The site on this target sets two chemical demands side by side. One edge is a helix rich in acidic residues, which calls for positive charge. Next to it lies a mostly greasy patch of alanines and aromatic rings, broken by two arginines, and beyond that a tryptophan sits beside a glutamate. A binder has to answer the charges without spoiling the close, water-excluding contact between them.

The target is a GP-PDE domain-containing protein from a Saprospiraceae bacterium, and the binder is a 77-residue minibinder of three helices. Both the structures and the binding outcomes described here were computed from predicted interfaces; nothing has been measured.

Target sequence: MKLIANQITNLTDARYFAARGLDGLIFDLEKMDPKEVLAIVEWIAGPDIIIHTNQPESLDAAVASIAKAIWTNTTGWSLPVTTYRSWSKLLSAPSEDPTAWIVSEDNWDEFVQSKQYGSPVILWLNYPDTKWLNEAGTHSLWALMIDGGEEELTGIKSFEDYDDFIDAWEELVAE

Starting design: MSEEERRRRRARRKRRFIRRLLRLGDAASGLPSGAARRSFKENLRAALAAFASGGIDEDEYERLMEKLEEEIERLRR

In the starting model, the binder's helix 1 ran along the target's acidic helix. Its Lys14, Arg15 and Arg19 formed salt bridges there with Glu170, Asp163, Asp164 and Asp167. Binder Ile18 and Leu22 covered the target's Tyr16, Ala19 and Phe159. Helix 2 used Leu44, Arg45 and Lys41 around the target's Trp43 and Glu42, while Leu48 sat on Ala18 and Ala19.

The first round tested R19W + G25I, both in helix 1. Arg19 held a salt bridge with the target's Asp163, and Gly25 came only marginally near the target's Arg15.

Predicted affinity was far lower, and the model gave no trustworthy placement of the binder, so the starting design stayed in use. Tryptophan cannot replace arginine's charge opposite an aspartate, which may have contributed, but the two changes were not separated.

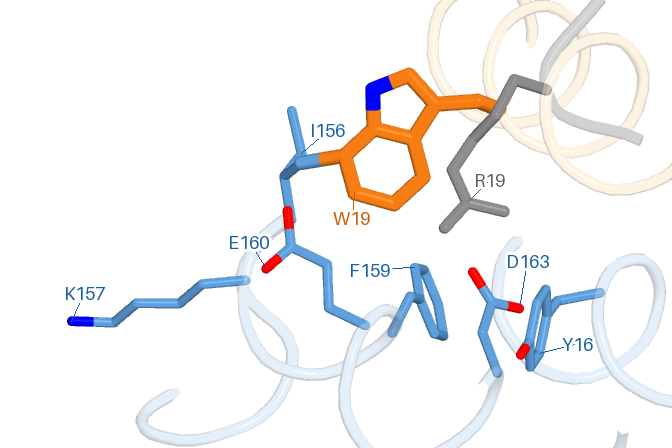
R19W in close-up near the target's Asp163, Phe159 and Tyr16, with the old side chain in gray, the new one in orange and target residues in blue. The close-ups each come from a single predicted structure, whose polar contacts are dashed; the text counts only contacts that most of the models share.

The next round paired A28S with F51Y. Ala28, in helix 1, lay against the target's Trp43; Phe51, in helix 2, was just within reach of the target's Ala19.

The pair was predicted to be very harmful, again without a reliable pose, and was dropped. Each change adds a hydroxyl group to an apolar side chain, a plausible cost in greasy surroundings, though either could be responsible.

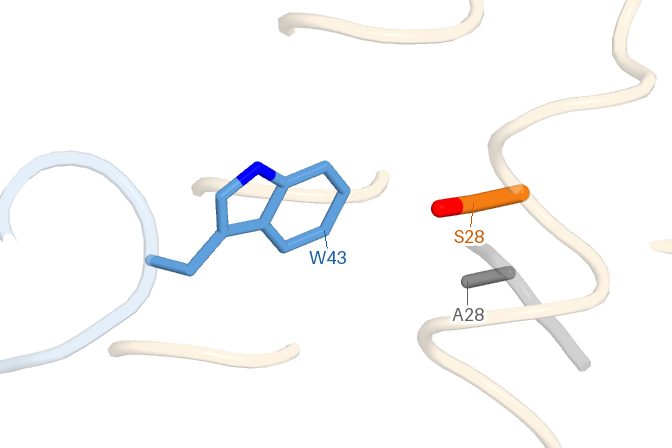
A28S in close-up, facing the target's Trp43.

A52I was then tried alone. Ala52, in helix 2, sat at the edge of contact with the target's Ala18, Ala19 and Gly21.

Predicted affinity fell sharply and the binder could not be placed with confidence, so Ala52 was kept. Isoleucine is much bulkier than alanine, and there was probably little room for it beside such small residues.

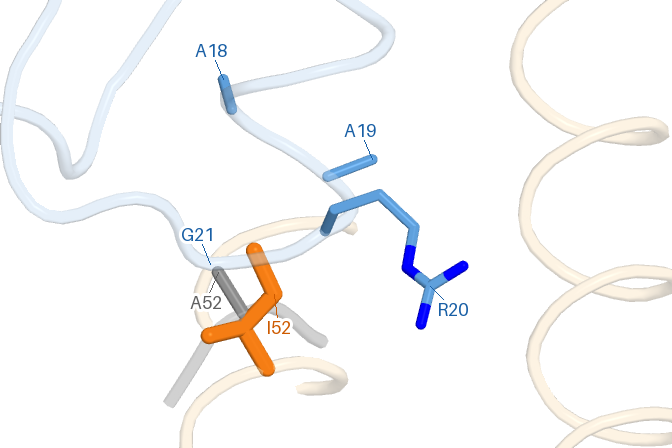
A52I laid onto the earlier design's pose, beside the target's Ala18, Ala19, Arg20 and Gly21.

A11R came next, near the start of helix 1. Ala11 was close to the target's Asp167 but made little of it.

This change was predicted to be helpful and entered the working design. Arg11 lay along Asp167 and formed salt bridges with the target's Asp167 and Glu171. A positive charge facing two acids is the likely reason.

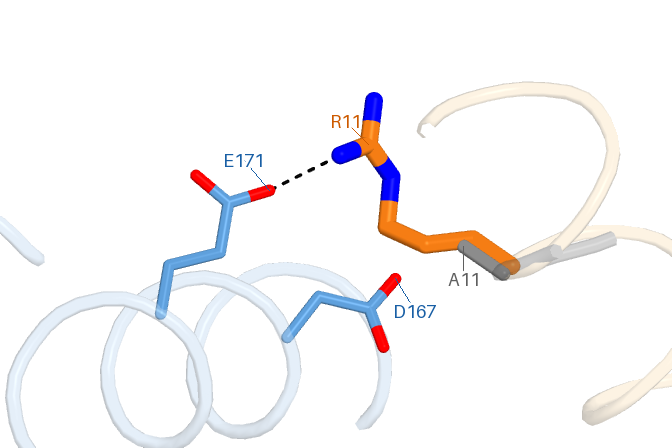
A11R in close-up, with the target's Asp167 and Glu171.

The following round combined R12L with L48I. Arg12, in helix 1, had no lasting contact with the target, while Leu48, in helix 2, rested on the target's Arg15 and Ala18.

Predicted affinity was higher, and both changes were carried forward. Yet Leu12 still touched nothing on the target, and Ile48 met the same two residues as before. The contacts do not explain the gain or show which change produced it.

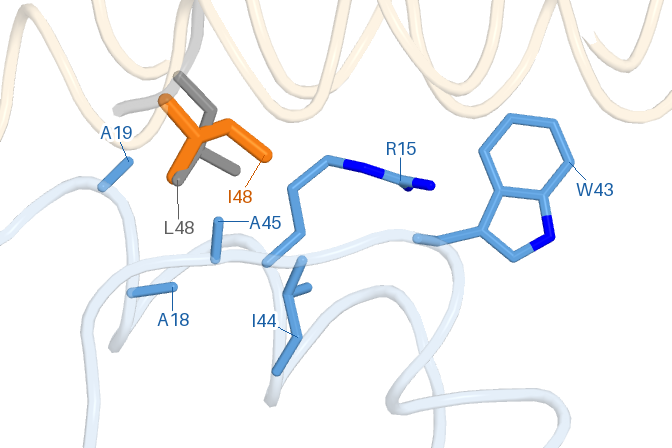
L48I in close-up, among the target's Arg15, Ala18, Ala19, Trp43, Ile44 and Ala45.

I18V + M65I followed. Ile18, in helix 1, covered the target's Tyr16 and Arg20; Met65, in helix 3, was away from the target.

The pair was predicted to be helpful and was kept. Val18 touched Tyr16, Arg20 and also Ala19. Nearby, the backbone of Gly25 and the side chains of Asp26 and Ser29 gained polar contacts with the target's Arg15, while Arg45 and Ile48 lost some packing. The slimmer valine may have allowed a better fit there, but M65I was not tested apart from it.

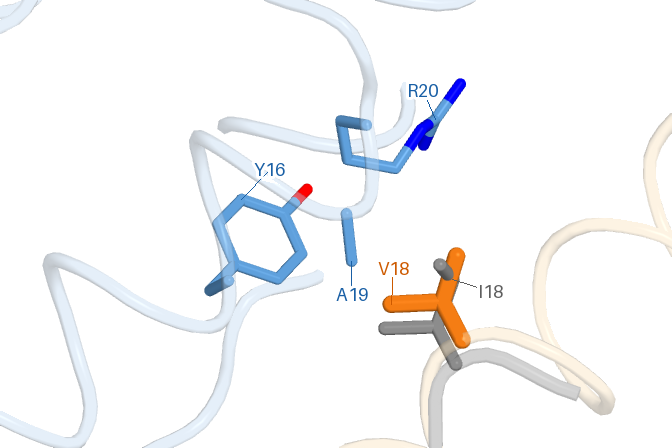
I18V in close-up, against the target's Tyr16, Ala19 and Arg20.

K14T took up helix 1 again. Lys14 lay along the target's Glu170 and formed a salt bridge with it.

Predicted affinity was much lower, with no dependable pose, and Lys14 stayed. Threonine is shorter and uncharged, so losing the attraction to Glu170 is the probable cause.

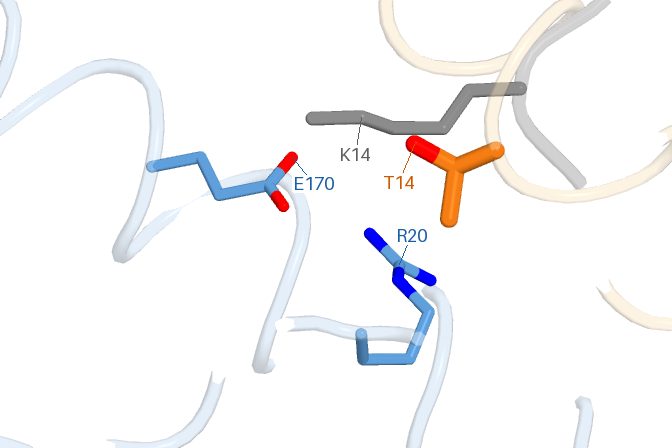
K14T laid onto the earlier design's pose, near the target's Arg20 and Glu170.

L31F changed the loop between helices 1 and 2, where Leu31 had no steady contact with the target.

It was nevertheless predicted to be helpful and joined the working design. Phe31 did not reach the target either. Elsewhere, binder Asp26 gained a hydrogen bond to the target's Thr12 and Phe40 came to rest on Trp43, while Ile48 lost its contact with Ala45. Any benefit must be indirect, perhaps through the larger ring filling space within the binder.

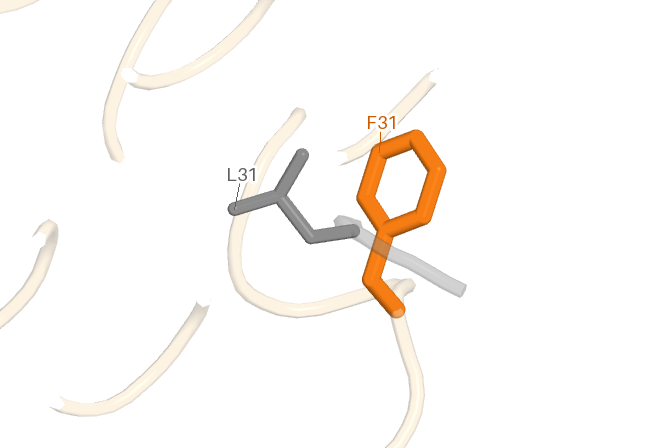
L31F in close-up, where no target residue is near enough to be drawn.

G30Q + A49L was the next pair. Neither Gly30, at the end of helix 1, nor Ala49, in helix 2, had a steady contact with the target.

Predicted affinity fell a long way, and both changes were discarded. Gln30 remained clear of the target and Leu49 only grazed the target's Gly46, while Asp26 lost packing on Thr12 and Ser29 lost its hydrogen bond to the target's Arg15. These losses seem modest beside so large a drop, and the two changes cannot be told apart.

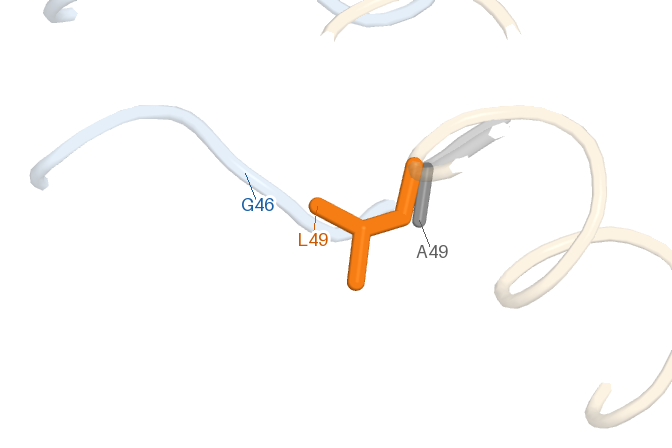
A49L in close-up, near the target's Gly46.

L22I tested a change of shape alone. Leu22, in helix 1, was packed among the target's Arg15, Tyr16 and Phe159.

Predicted affinity was lower, so Leu22 remained. Ile22 kept Tyr16 and Phe159 but lost Arg15, and binder Phe40 and Arg45 no longer rested on Trp43. Since the two side chains are equally greasy and the same size, the different branching is the likeliest culprit.

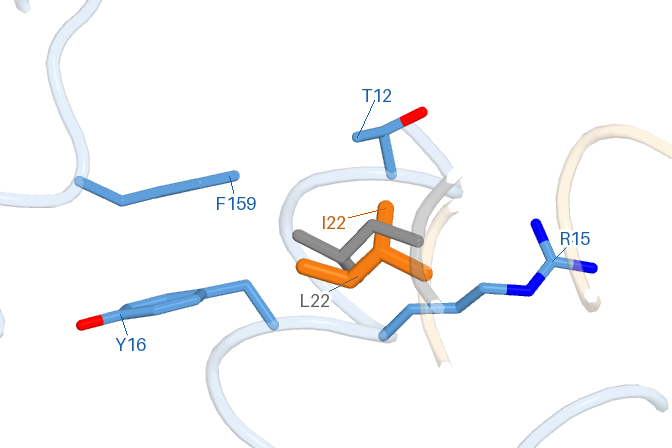
L22I in close-up, among the target's Thr12, Arg15, Tyr16 and Phe159.

R11M returned to position 11, where the Arg11 brought in earlier lay against the target's Asp167.

The change was predicted to be severely harmful, with no believable pose, and Arg11 was retained. Methionine has length but no charge, so it probably could not satisfy the acidic surface as arginine did.

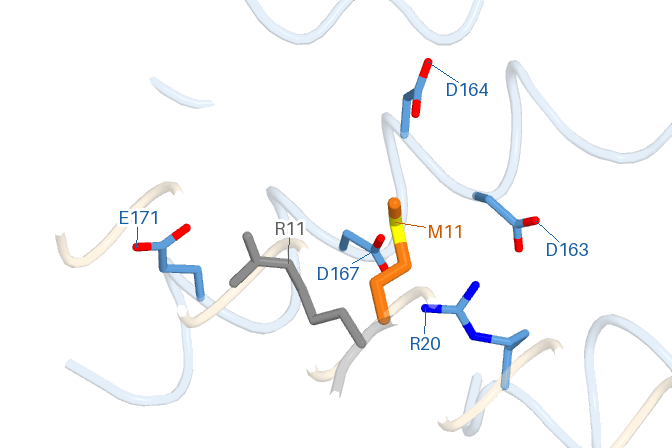
R11M laid onto the earlier design's pose, near the target's Asp163, Asp164, Asp167 and Glu171.

A28I revisited the small residue facing the target's Trp43, this time with a larger greasy side chain.

Predicted affinity was lower, and Ala28 stayed. Ile28 still touched Trp43, but Asp26 lost its packing on Thr12 and its salt bridge with the target's Arg15, and Ser29 lost its hydrogen bond to that arginine. The added bulk may have disturbed these neighbors.

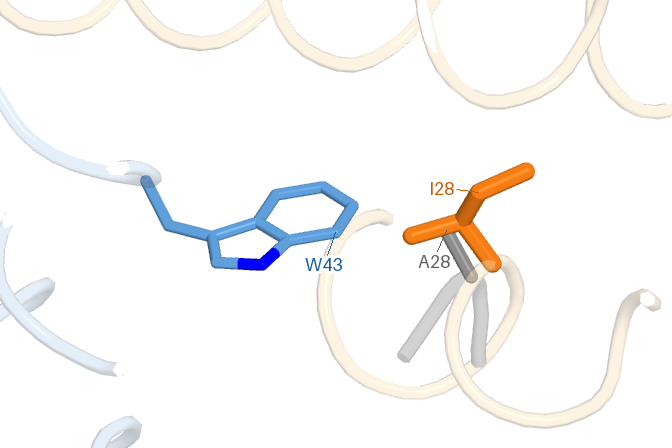
A28I in close-up, against the target's Trp43.

R23V + R37L + R38E came as a set. Arg23, in helix 1, and Arg38, in helix 2, had no steady contact with the target; Arg37, also in helix 2, lay on Trp43.

Together they were predicted to be helpful, and all three were adopted. Leu37 kept the contact with Trp43, Val23 touched nothing on the target, and Glu38 ended up near the target's Glu42, an unfavorable pairing of like charges. Some packing by Asp26, Lys41 and Leu44 was also lost. The contacts therefore do not account for the gain, nor do they show which change supplied it.

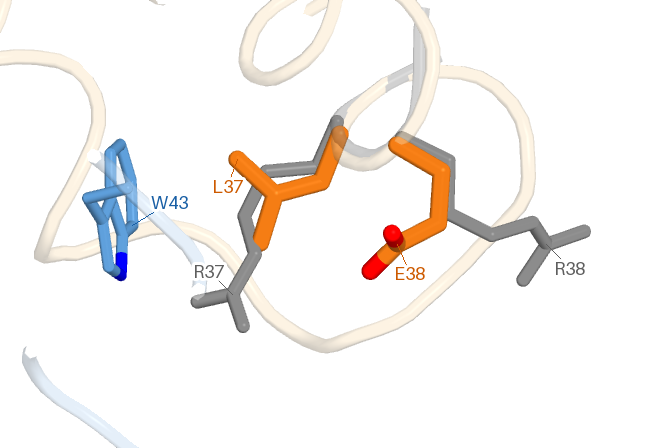
R37L and R38E in close-up, near the target's Trp43.

R15Y + A28Y + L37D altered three contact positions. Arg15 formed salt bridges with the target's Asp164 and Asp167 and lay on Asp163, while Ala28 and Leu37 both rested on Trp43.

Predicted affinity was far lower, and none of the three was kept. Tyr15 still reached Asp163 and made a hydrogen bond to Asp167, but the salt bridges were gone. Tyr28 stayed on Trp43, whereas Asp37 left it. Lost positive charge at 15 and lost greasy contact at 37 are both reasonable suspects.

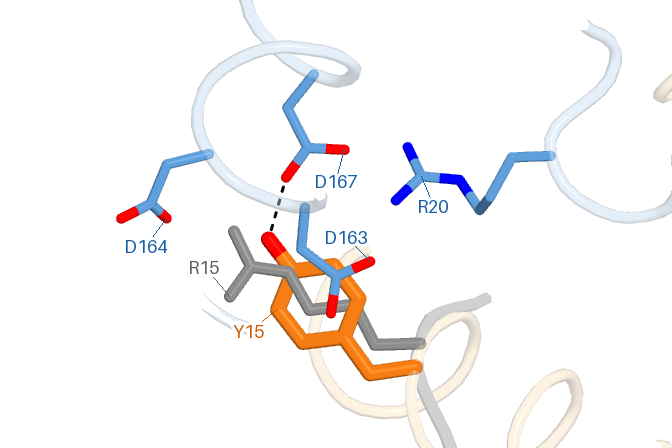
R15Y in close-up, near the target's Arg20, Asp163, Asp164 and Asp167.

The last round was R15L + V18I. Arg15 had the same acidic partners as before, and Val18 covered the target's Tyr16, Ala19 and Arg20.

Predicted affinity was lower, so the working design stood. Leu15 touched Arg20 and Asp163 but could form no salt bridge, and Ile18 kept only Arg20. Losing the charge at 15 probably hurt, though the share due to V18I is unknown.

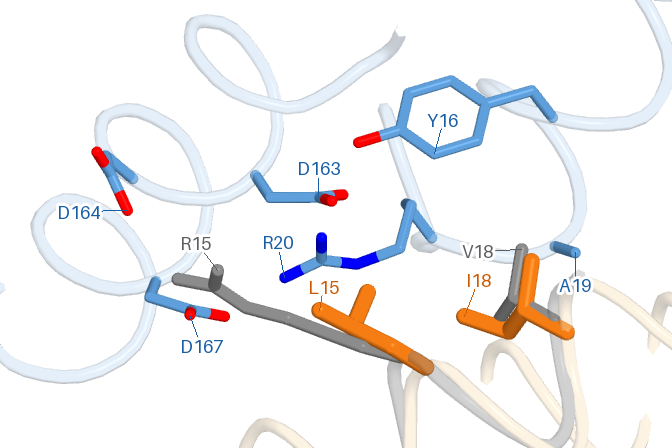
R15L and V18I in close-up, among the target's Tyr16, Ala19, Arg20, Asp163, Asp164 and Asp167.

The best design was therefore the one reached with R23V + R37L + R38E, which also carried A11R, R12L, L48I, I18V, M65I and L31F. Its predicted affinity was far higher than that of the starting design, and its modelled interface was confident.

Final design: MSEEERRRRRRLRKRRFVRRLLVLGDAASGFPSGAALESFKENLRAAIAAFASGGIDEDEYERLIEKLEEEIERLRR

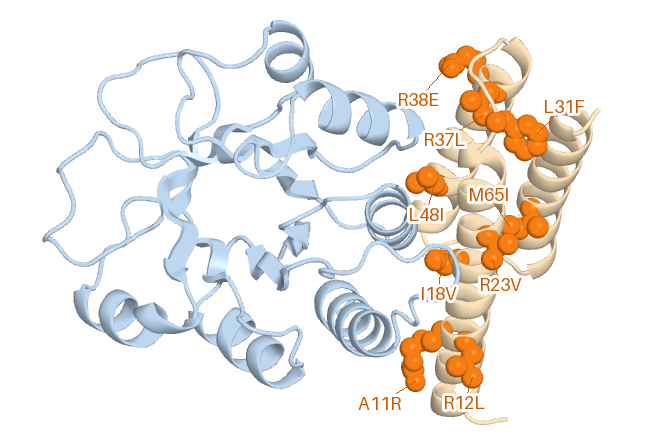
The whole final complex, with the target in pale blue, the binder in pale orange and the side chains that differ from the start as orange spheres.

For this target, the predictions favor a binder whose helix 1 presents positive charge to the acidic helix. The clearest cases are Arg11, facing Asp167 and Glu171, and Lys14, facing Glu170, since each lost heavily when its charge alone was removed. Arg15 and Arg19 appear to follow the same rule, though their replacements were always tested in company. Between the charges, the surface favors greasy side chains of the right shape: leucine at 22 and, less certainly, valine at 18. Position 52 should stay small, and so should 28, where serine, isoleucine and tyrosine all accompanied a loss but only isoleucine was tested alone. Around Trp43, leucine at 37 looks suitable and aspartate doubtful, both judged from combined changes. What to avoid is uncharged residues opposite the acids and extra bulk where the helices sit close to the target. The gains from changes away from the interface, such as L31F, are worth keeping in the model, but they teach little about the target itself.